User: The target is the fibronectin type-III domain of human leucine-rich repeat neuronal protein 1.

Target sequence: QVLKIYVKQTESHSILVSWKVNSNVMTSNLKWSSATMKIDNPHITYTARVPVDVHEYNLTHLQPSTDYEVCLTVSNIHQQTQKSCVNVTTKNA

Starting nanobody: QVQLQESGGGLVQAGGSLRLSCAASGSISRKDNMGWYRQAPGKQREFVAISPERGTAYAGSVKGRFTISRDNAKNTVYLQMNSLEPEDTAVYYCNVYKGGRDYWGQGTQVTVSA

A model of the two together, with the target as the first chain:
Amino acid sequence: QVLKIYVKQTESHSILVSWKVNSNVMTSNLKWSSATMKIDNPHITYTARVPVDVHEYNLTHLQPSTDYEVCLTVSNIHQQTQKSCVNVTTKNA
Amino acid sequence: QVQLQESGGGLVQAGGSLRLSCAASGSISRKDNMGWYRQAPGKQREFVAISPERGTAYAGSVKGRFTISRDNAKNTVYLQMNSLEPEDTAVYYCNVYKGGRDYWGQGTQVTVSA
């Protein structure tokens, strides 16, 4: 197992994700690379840095009833990367 | 440039609560990440909580006890610390991450006595 991201809870304006990371991939500079969002109107792309010892992240201030692709990219000090994505739709308001 | 001023630290008995505040000034917006780190004597600075534009996350050791919140109108981030334990004793630093750079306050001391 390498990197796997899961949706733990979905609300109308938030998505709670969690992940497990294979110990061979861990670095001190874990970069949470994107929550790539696609909406029928203009695309919104959001990227946030994720601290190394975090295993859960609550994405907030999202639009209701909207499809999002949430991706986490992790890197080690040797510039080896792993990426895991999930698709999730927020609930109605 | 971003300038940060922490407040709200102090001495409290175990089981008690404190609320830290950090006012940010200078070139900052709601899109910039704000957060809290801490450093205990003889240890490296460690992550506590972040409140980026579209998220929150906590260190495992404080999850459920600490709550980060943010008032974007005041460019201020808060850390509500409940159920404090002696191992929470540290200097708490406000952090802003903007444009690929970290900005730090001078820190506020939190001491939790048994």

Reply: All structures and outcomes here are computed predictions, not assay measurements.

User: Numbering each chain sequentially, which way does binding move with the nanobody mutations p.Glu53Asp/p.Thr56Ile?

Reply: Downward: predicted binding deteriorates. In the binder's CDR2 loop, Glu53 grazes target Tyr46 and His61, while Thr56 pairs backbones with target Asn58. The variant has no reliable placement, and neither mutation can be singled out.

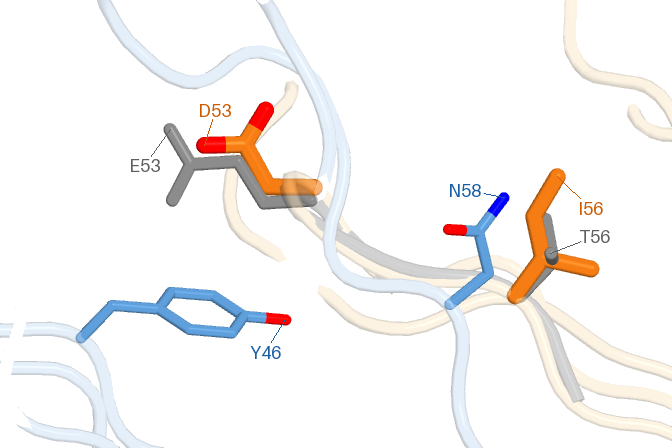
Mutations p.Glu53Asp/p.Thr56Ile near target Tyr46 and Asn58, with old side chains gray, new ones orange and target residues blue. Here and below, any dashes link polar atoms that lie close in one sampled model; only those that persist from model to model count as bonds in the text.

User: How would you describe the impact of p.Glu53Ser/p.Arg54Val?

Reply: Strongly negative, by prediction. Binder Arg54 lies against target Tyr46 and hydrogen-bonds with Tyr46, Thr60 and His61. Valine cannot supply its side-chain bond to the His61 backbone, which may contribute to the uncertain docking.

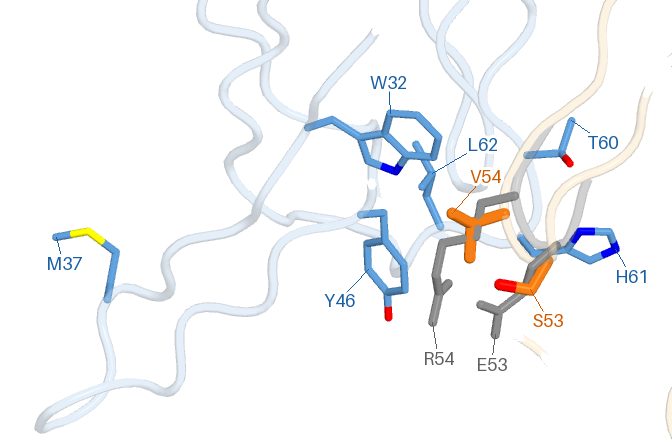
Mutations p.Glu53Ser/p.Arg54Val near target Tyr46, Thr60 and His61.

User: Does p.Arg54Phe/p.Thr56Val outperform the parent sequence?

Reply: No; it is predicted to underperform, with no dependable pose. Phenylalanine keeps bulk at binder position 54 but lacks arginine's hydrogen-bond donors, so size alone may not suffice.

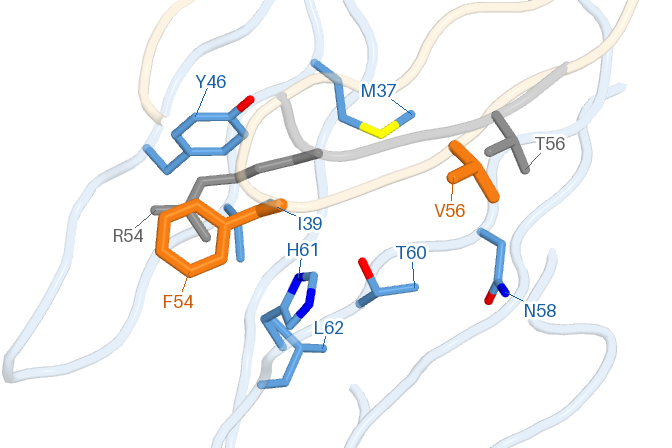
Mutations p.Arg54Phe/p.Thr56Val near target Tyr46, Asn58 and His61.

User: Is binding stronger or weaker with p.Glu53Ile/p.Ala57Leu/p.Tyr58Leu?

Reply: Much weaker, as modelled. Binder Ala57 nestles against target Val54 and Tyr57, and binder Tyr58 brushes that valine. Leucine might crowd alanine's spot, though the variant's placement is too uncertain to tell.

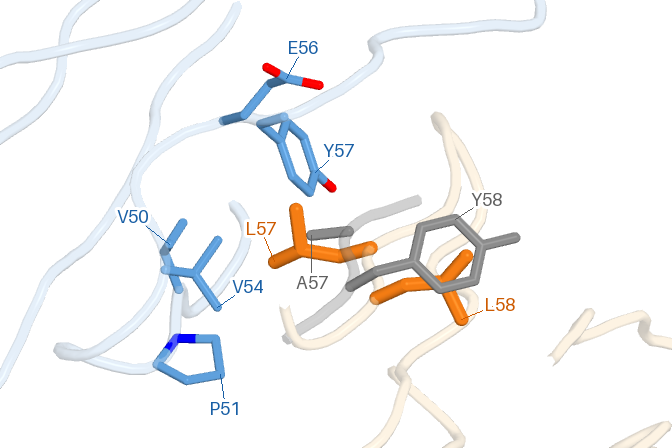
Mutations p.Ala57Leu/p.Tyr58Leu near target Val54 and Tyr57.

User: Is binding worse or better with p.Gly55Asn/p.Tyr97Thr?

Reply: Far worse, in the prediction. The backbone of binder Gly55 hydrogen-bonds to target Thr60, and Tyr97 in CDR3 rests on target Arg49. Crowding the first site or removing the ring could explain why no clear pose emerges.

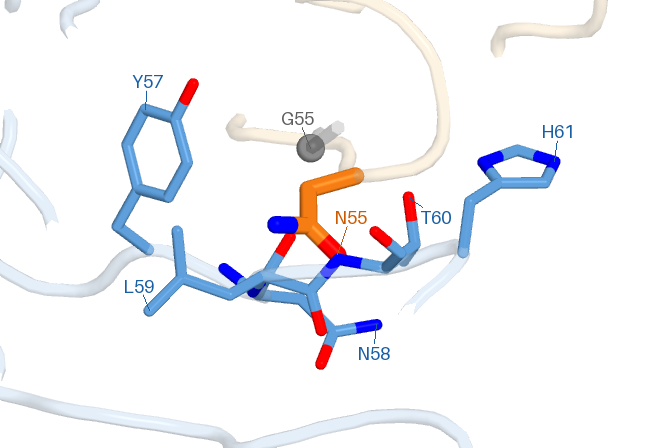
Mutation p.Gly55Asn, overlaid on the parent pose, near target Asn58 and Thr60.

User: In which direction does p.Glu53Ser/p.Tyr97Trp shift binding?

Reply: Downward, by prediction, and the docking is unresolved. Tryptophan may fit target Arg49 less well than tyrosine, but losing binder Glu53 could also matter.

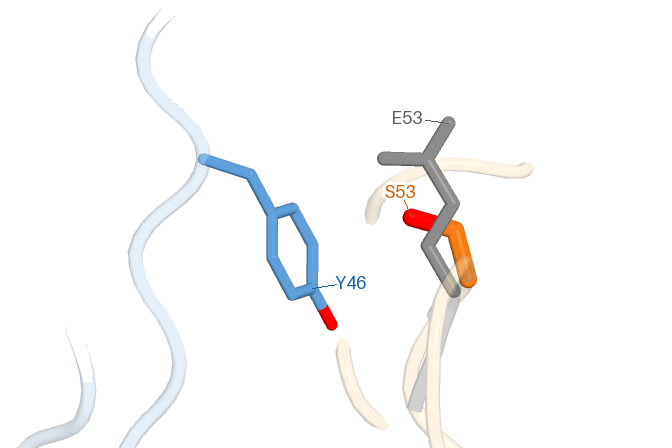
Mutation p.Glu53Ser beside target Tyr46.

User: What is the impact of p.Thr56Ile/p.Ala59Asn?

Reply: Positive, as computed, and this becomes the parent sequence. Binder Ile56 keeps threonine's backbone pairing with target Asn58, while binder position 59 makes no lasting contact before or after. The contacts leave the gain unexplained.

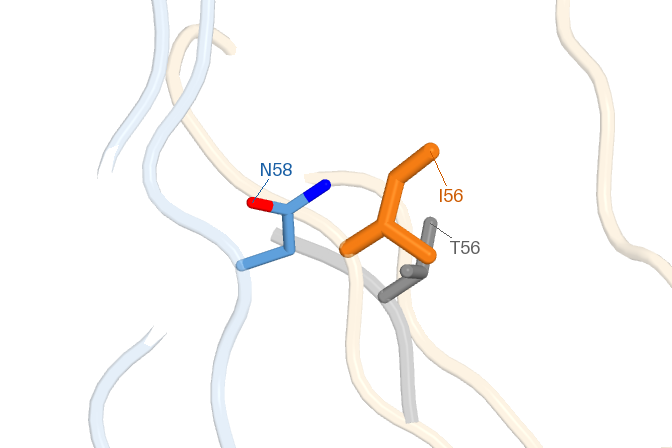
Mutation p.Thr56Ile beside target Asn58.

User: Does p.Ile50Arg/p.Tyr97Thr/p.Asp102Glu outperform this parent?

Reply: No; it is predicted to fall far behind, without a settled pose. Binder Ile50 sits against target Pro51, while binder Tyr97 and Asp102 hold target Arg49 by packing and a salt bridge. The new arginine probably puts charge where a nonpolar group belongs, though both Arg49 partners change too.

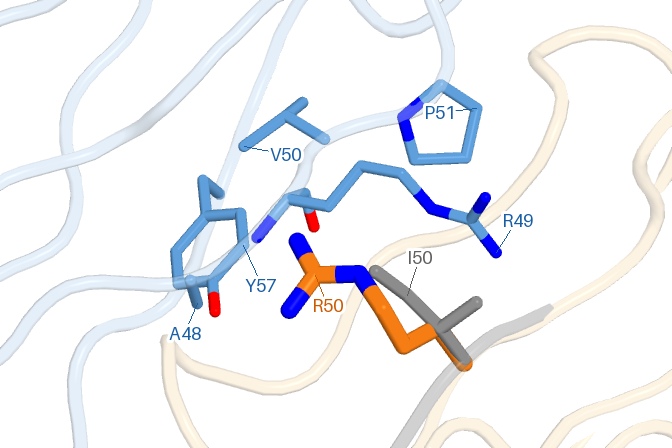
Mutation p.Ile50Arg, overlaid on the parent pose, near target Arg49 and Pro51.

User: Stronger or weaker with p.Ile50Leu/p.Tyr97Phe?

Reply: Weaker, as modelled. Binder Leu50 still meets target Pro51, and binder Phe97 still meets target Arg49, so the contacts offer no explanation.

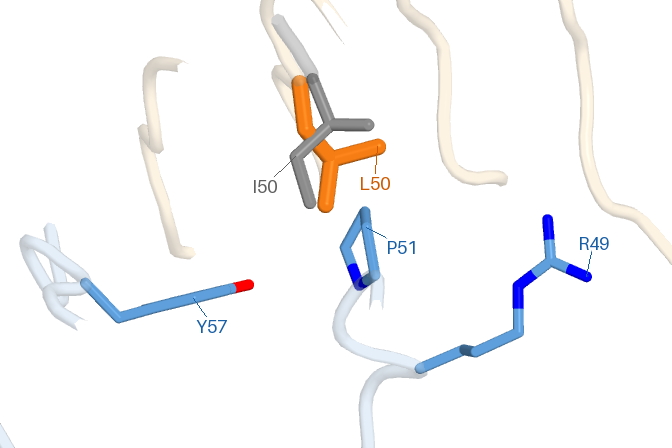
Mutation p.Ile50Leu near target Arg49, Pro51 and Tyr57.

User: Worse or better with p.Ile56Thr/p.Lys98Pro?

Reply: Much worse, by prediction, with no trustworthy placement. Threonine undoes one adopted mutation. Binder Lys98 has no persistent target contact, but proline could distort the CDR3 backbone next to Tyr97.

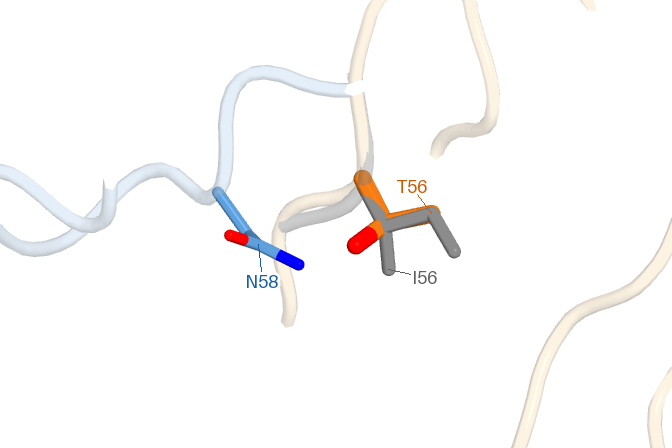
Mutation p.Ile56Thr beside target Asn58.

User: Which way does binding go with p.Asn33Tyr/p.Ile50Val?

Reply: Predicted binding declines. Asn33 in CDR1 only skims target Arg49, whereas tyrosine presses against target Ala48 and Arg49 and hydrogen-bonds to the latter's backbone. Binder Val50 still touches target Pro51. Added contacts therefore do not guarantee a gain.

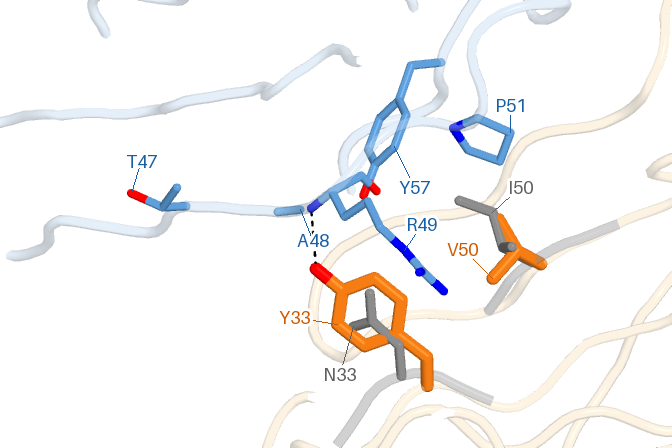
Mutations p.Asn33Tyr/p.Ile50Val near target Ala48, Arg49 and Pro51.

User: How would you describe the effect of p.Pro52Arg/p.Gly55Tyr?

Reply: Sharply negative, as computed. Binder Pro52 lightly touches the target, and Gly55 bonds to target Thr60. Two large side chains may obstruct this close approach, although no firm pose confirms it.

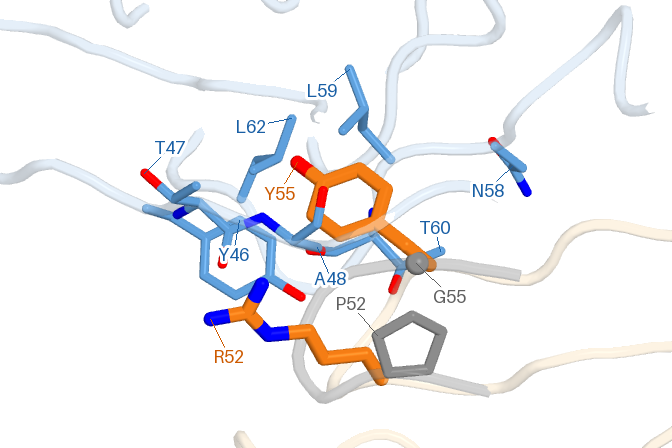
Mutations p.Pro52Arg/p.Gly55Tyr, overlaid on the parent pose, near target Tyr46 and Thr60.

User: Does p.Gly55Asn/p.Ile56Ala beat the parent sequence?

Reply: No; predicted binding is far poorer and the docking uncertain. Binder Gly55 and Ile56 bond through their backbones to target Thr60 and Asn58. Glycine's flexibility and isoleucine's preference for an extended backbone may support that geometry.

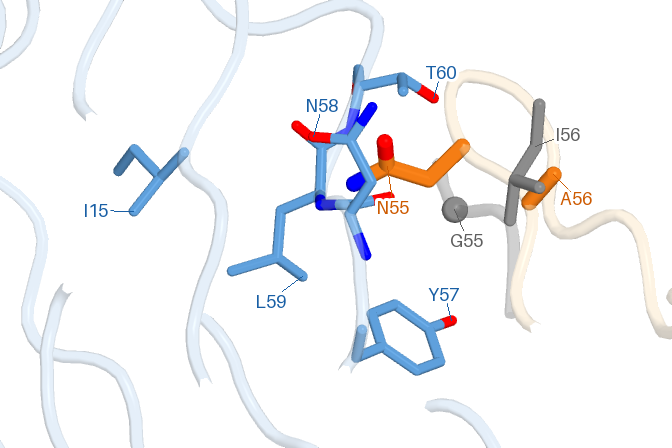
Mutations p.Gly55Asn/p.Ile56Ala, overlaid on the parent pose, near target Asn58 and Thr60.

User: Is p.Ile50Trp/p.Ile56Asp stronger or weaker?

Reply: Far weaker, as modelled, with no convincing pose. Tryptophan may be too bulky beside target Pro51, and aspartate may disfavor the backbone pairing with target Asn58.

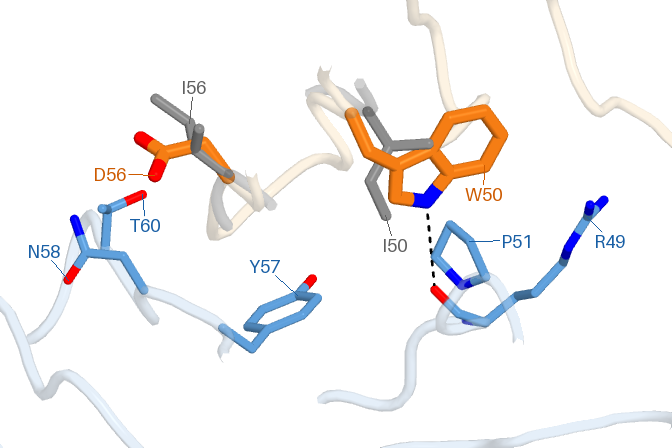
Mutations p.Ile50Trp/p.Ile56Asp near target Pro51 and Asn58.

User: Is binding worse or better with p.Glu53Val/p.Ile56His/p.Tyr97Glu?

Reply: Much worse, by prediction. In the parent, these residues contact target His61, Asn58 and Arg49, respectively; the variant cannot be placed reliably. An opposite charge may not replace a ring against Arg49, but three simultaneous mutations obscure the cause.

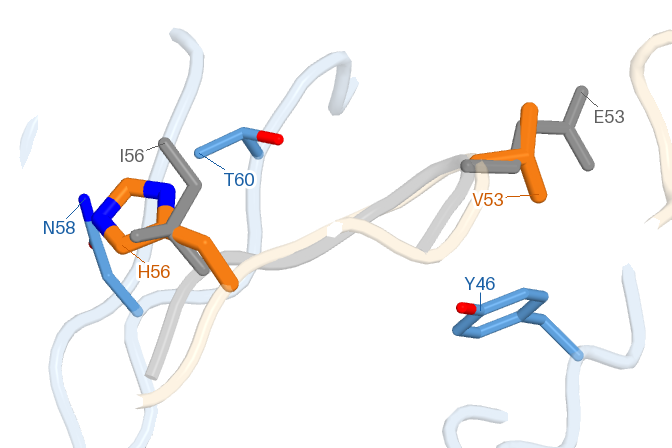
Mutations p.Glu53Val/p.Ile56His near target Tyr46, Asn58 and Thr60.

User: In which direction does p.Asn33Asp/p.Tyr97Phe move binding?

Reply: Upward: predicted binding improves, making this the parent sequence. Binder Phe97 lies against target Arg49 as tyrosine does, so the hydroxyl seems dispensable. Binder Asp33 loses asparagine's faint contact, though its charge might attract Arg49 from a distance.

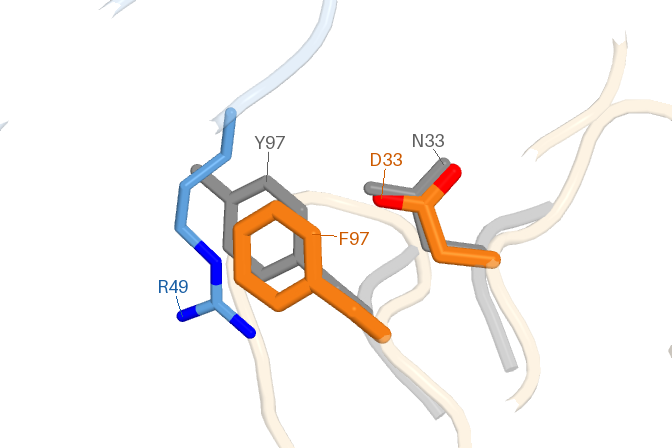
Mutations p.Asn33Asp/p.Tyr97Phe near target Arg49.

User: What impact does p.Phe97Asn/p.Asp102Phe have?

Reply: A large negative one, as computed. Binder Asn97 loses the packing against target Arg49, and Phe102 trades the salt bridge for a glancing touch. Releasing both holds on that arginine probably explains the drop.

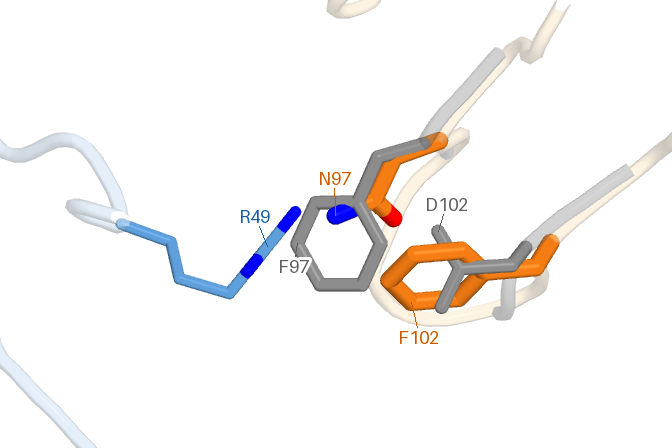
Mutations p.Phe97Asn/p.Asp102Phe near target Arg49.

User: Does p.Gly55Pro/p.Asp102Pro outperform the parent sequence?

Reply: No; it is predicted to do far worse, with its placement unresolved. Proline restricts the backbone and lacks an amide hydrogen, potentially disrupting binder Gly55's bond to target Thr60. It also cannot form the salt bridge to target Arg49.

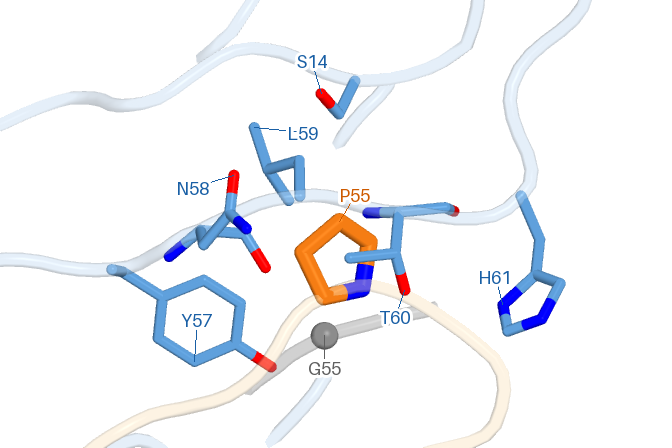
Mutation p.Gly55Pro, overlaid on the parent pose, near target Asn58 and Thr60.

User: Stronger or weaker with p.Arg30Ser/p.Ile50Leu/p.Pro52Ala?

Reply: Stronger, as modelled, and all three are kept. Before and after, binder position 30 lacks stable contacts, 50 meets target Pro51, and 52 brushes target Tyr46 and Tyr57, leaving the gain unexplained. Leu50 also appears in a losing variant, so it cannot simply take the credit.

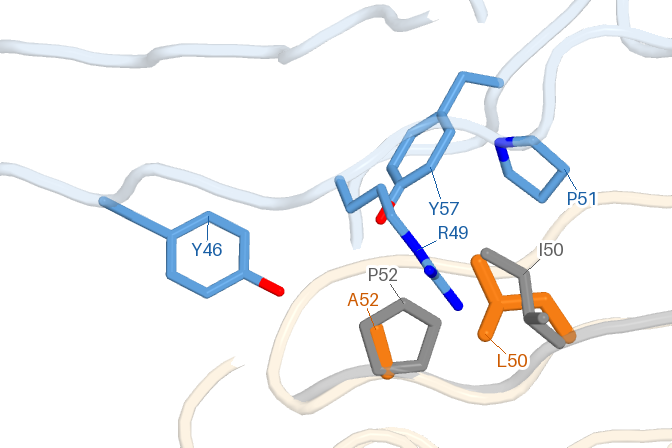
Mutations p.Ile50Leu/p.Pro52Ala near target Tyr46, Pro51 and Tyr57.

User: Which design is best overall, and what does this target want?

Reply: The best carries p.Arg30Ser/p.Asn33Asp/p.Ile50Leu/p.Pro52Ala/p.Thr56Ile/p.Ala59Asn/p.Tyr97Phe. Its interface is confidently modelled, and its predicted binding is far better than the starting nanobody's.

Final sequence: QVQLQESGGGLVQAGGSLRLSCAASGSISSKDDMGWYRQAPGKQREFVALSAERGIAYNGSVKGRFTISRDNAKNTVYLQMNSLEPEDTAVYYCNVFKGGRDYWGQGTQVTVSA

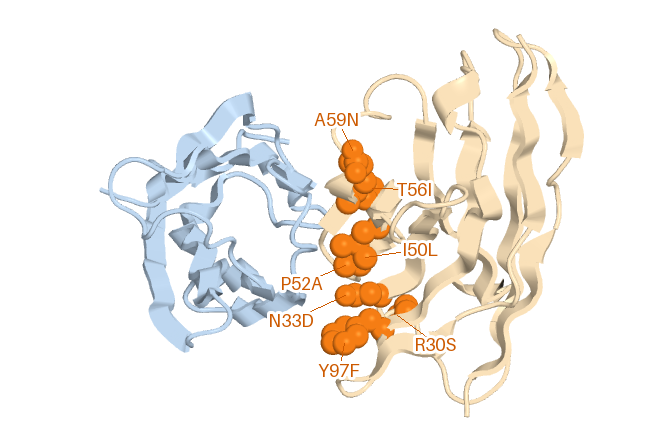
The final complex, with the target pale blue, the binder pale orange and side chains differing from the start as orange spheres.

The predictions favor a CDR2 whose backbone bonds to target Asn58 and Thr60, with glycine at 55 and isoleucine at 56, while binder Arg54 reaches target Ile44, Tyr46 and His61. They favor a medium aliphatic residue at binder position 50 against target Pro51, and aromatic Phe97 with acidic Asp102 around target Arg49. Binder Glu53 and the small Ala57 remain in place. Framework Phe47 covers target Pro51 and Val54, and framework Lys63 forms a salt bridge with target Glu56, though neither is varied.

Designs fare worse in the predictions when they replace binder Arg54 or Gly55, put charge or great bulk at 50, or remove the ring at 97. Every variant combines mutations, so these preferences remain inferences.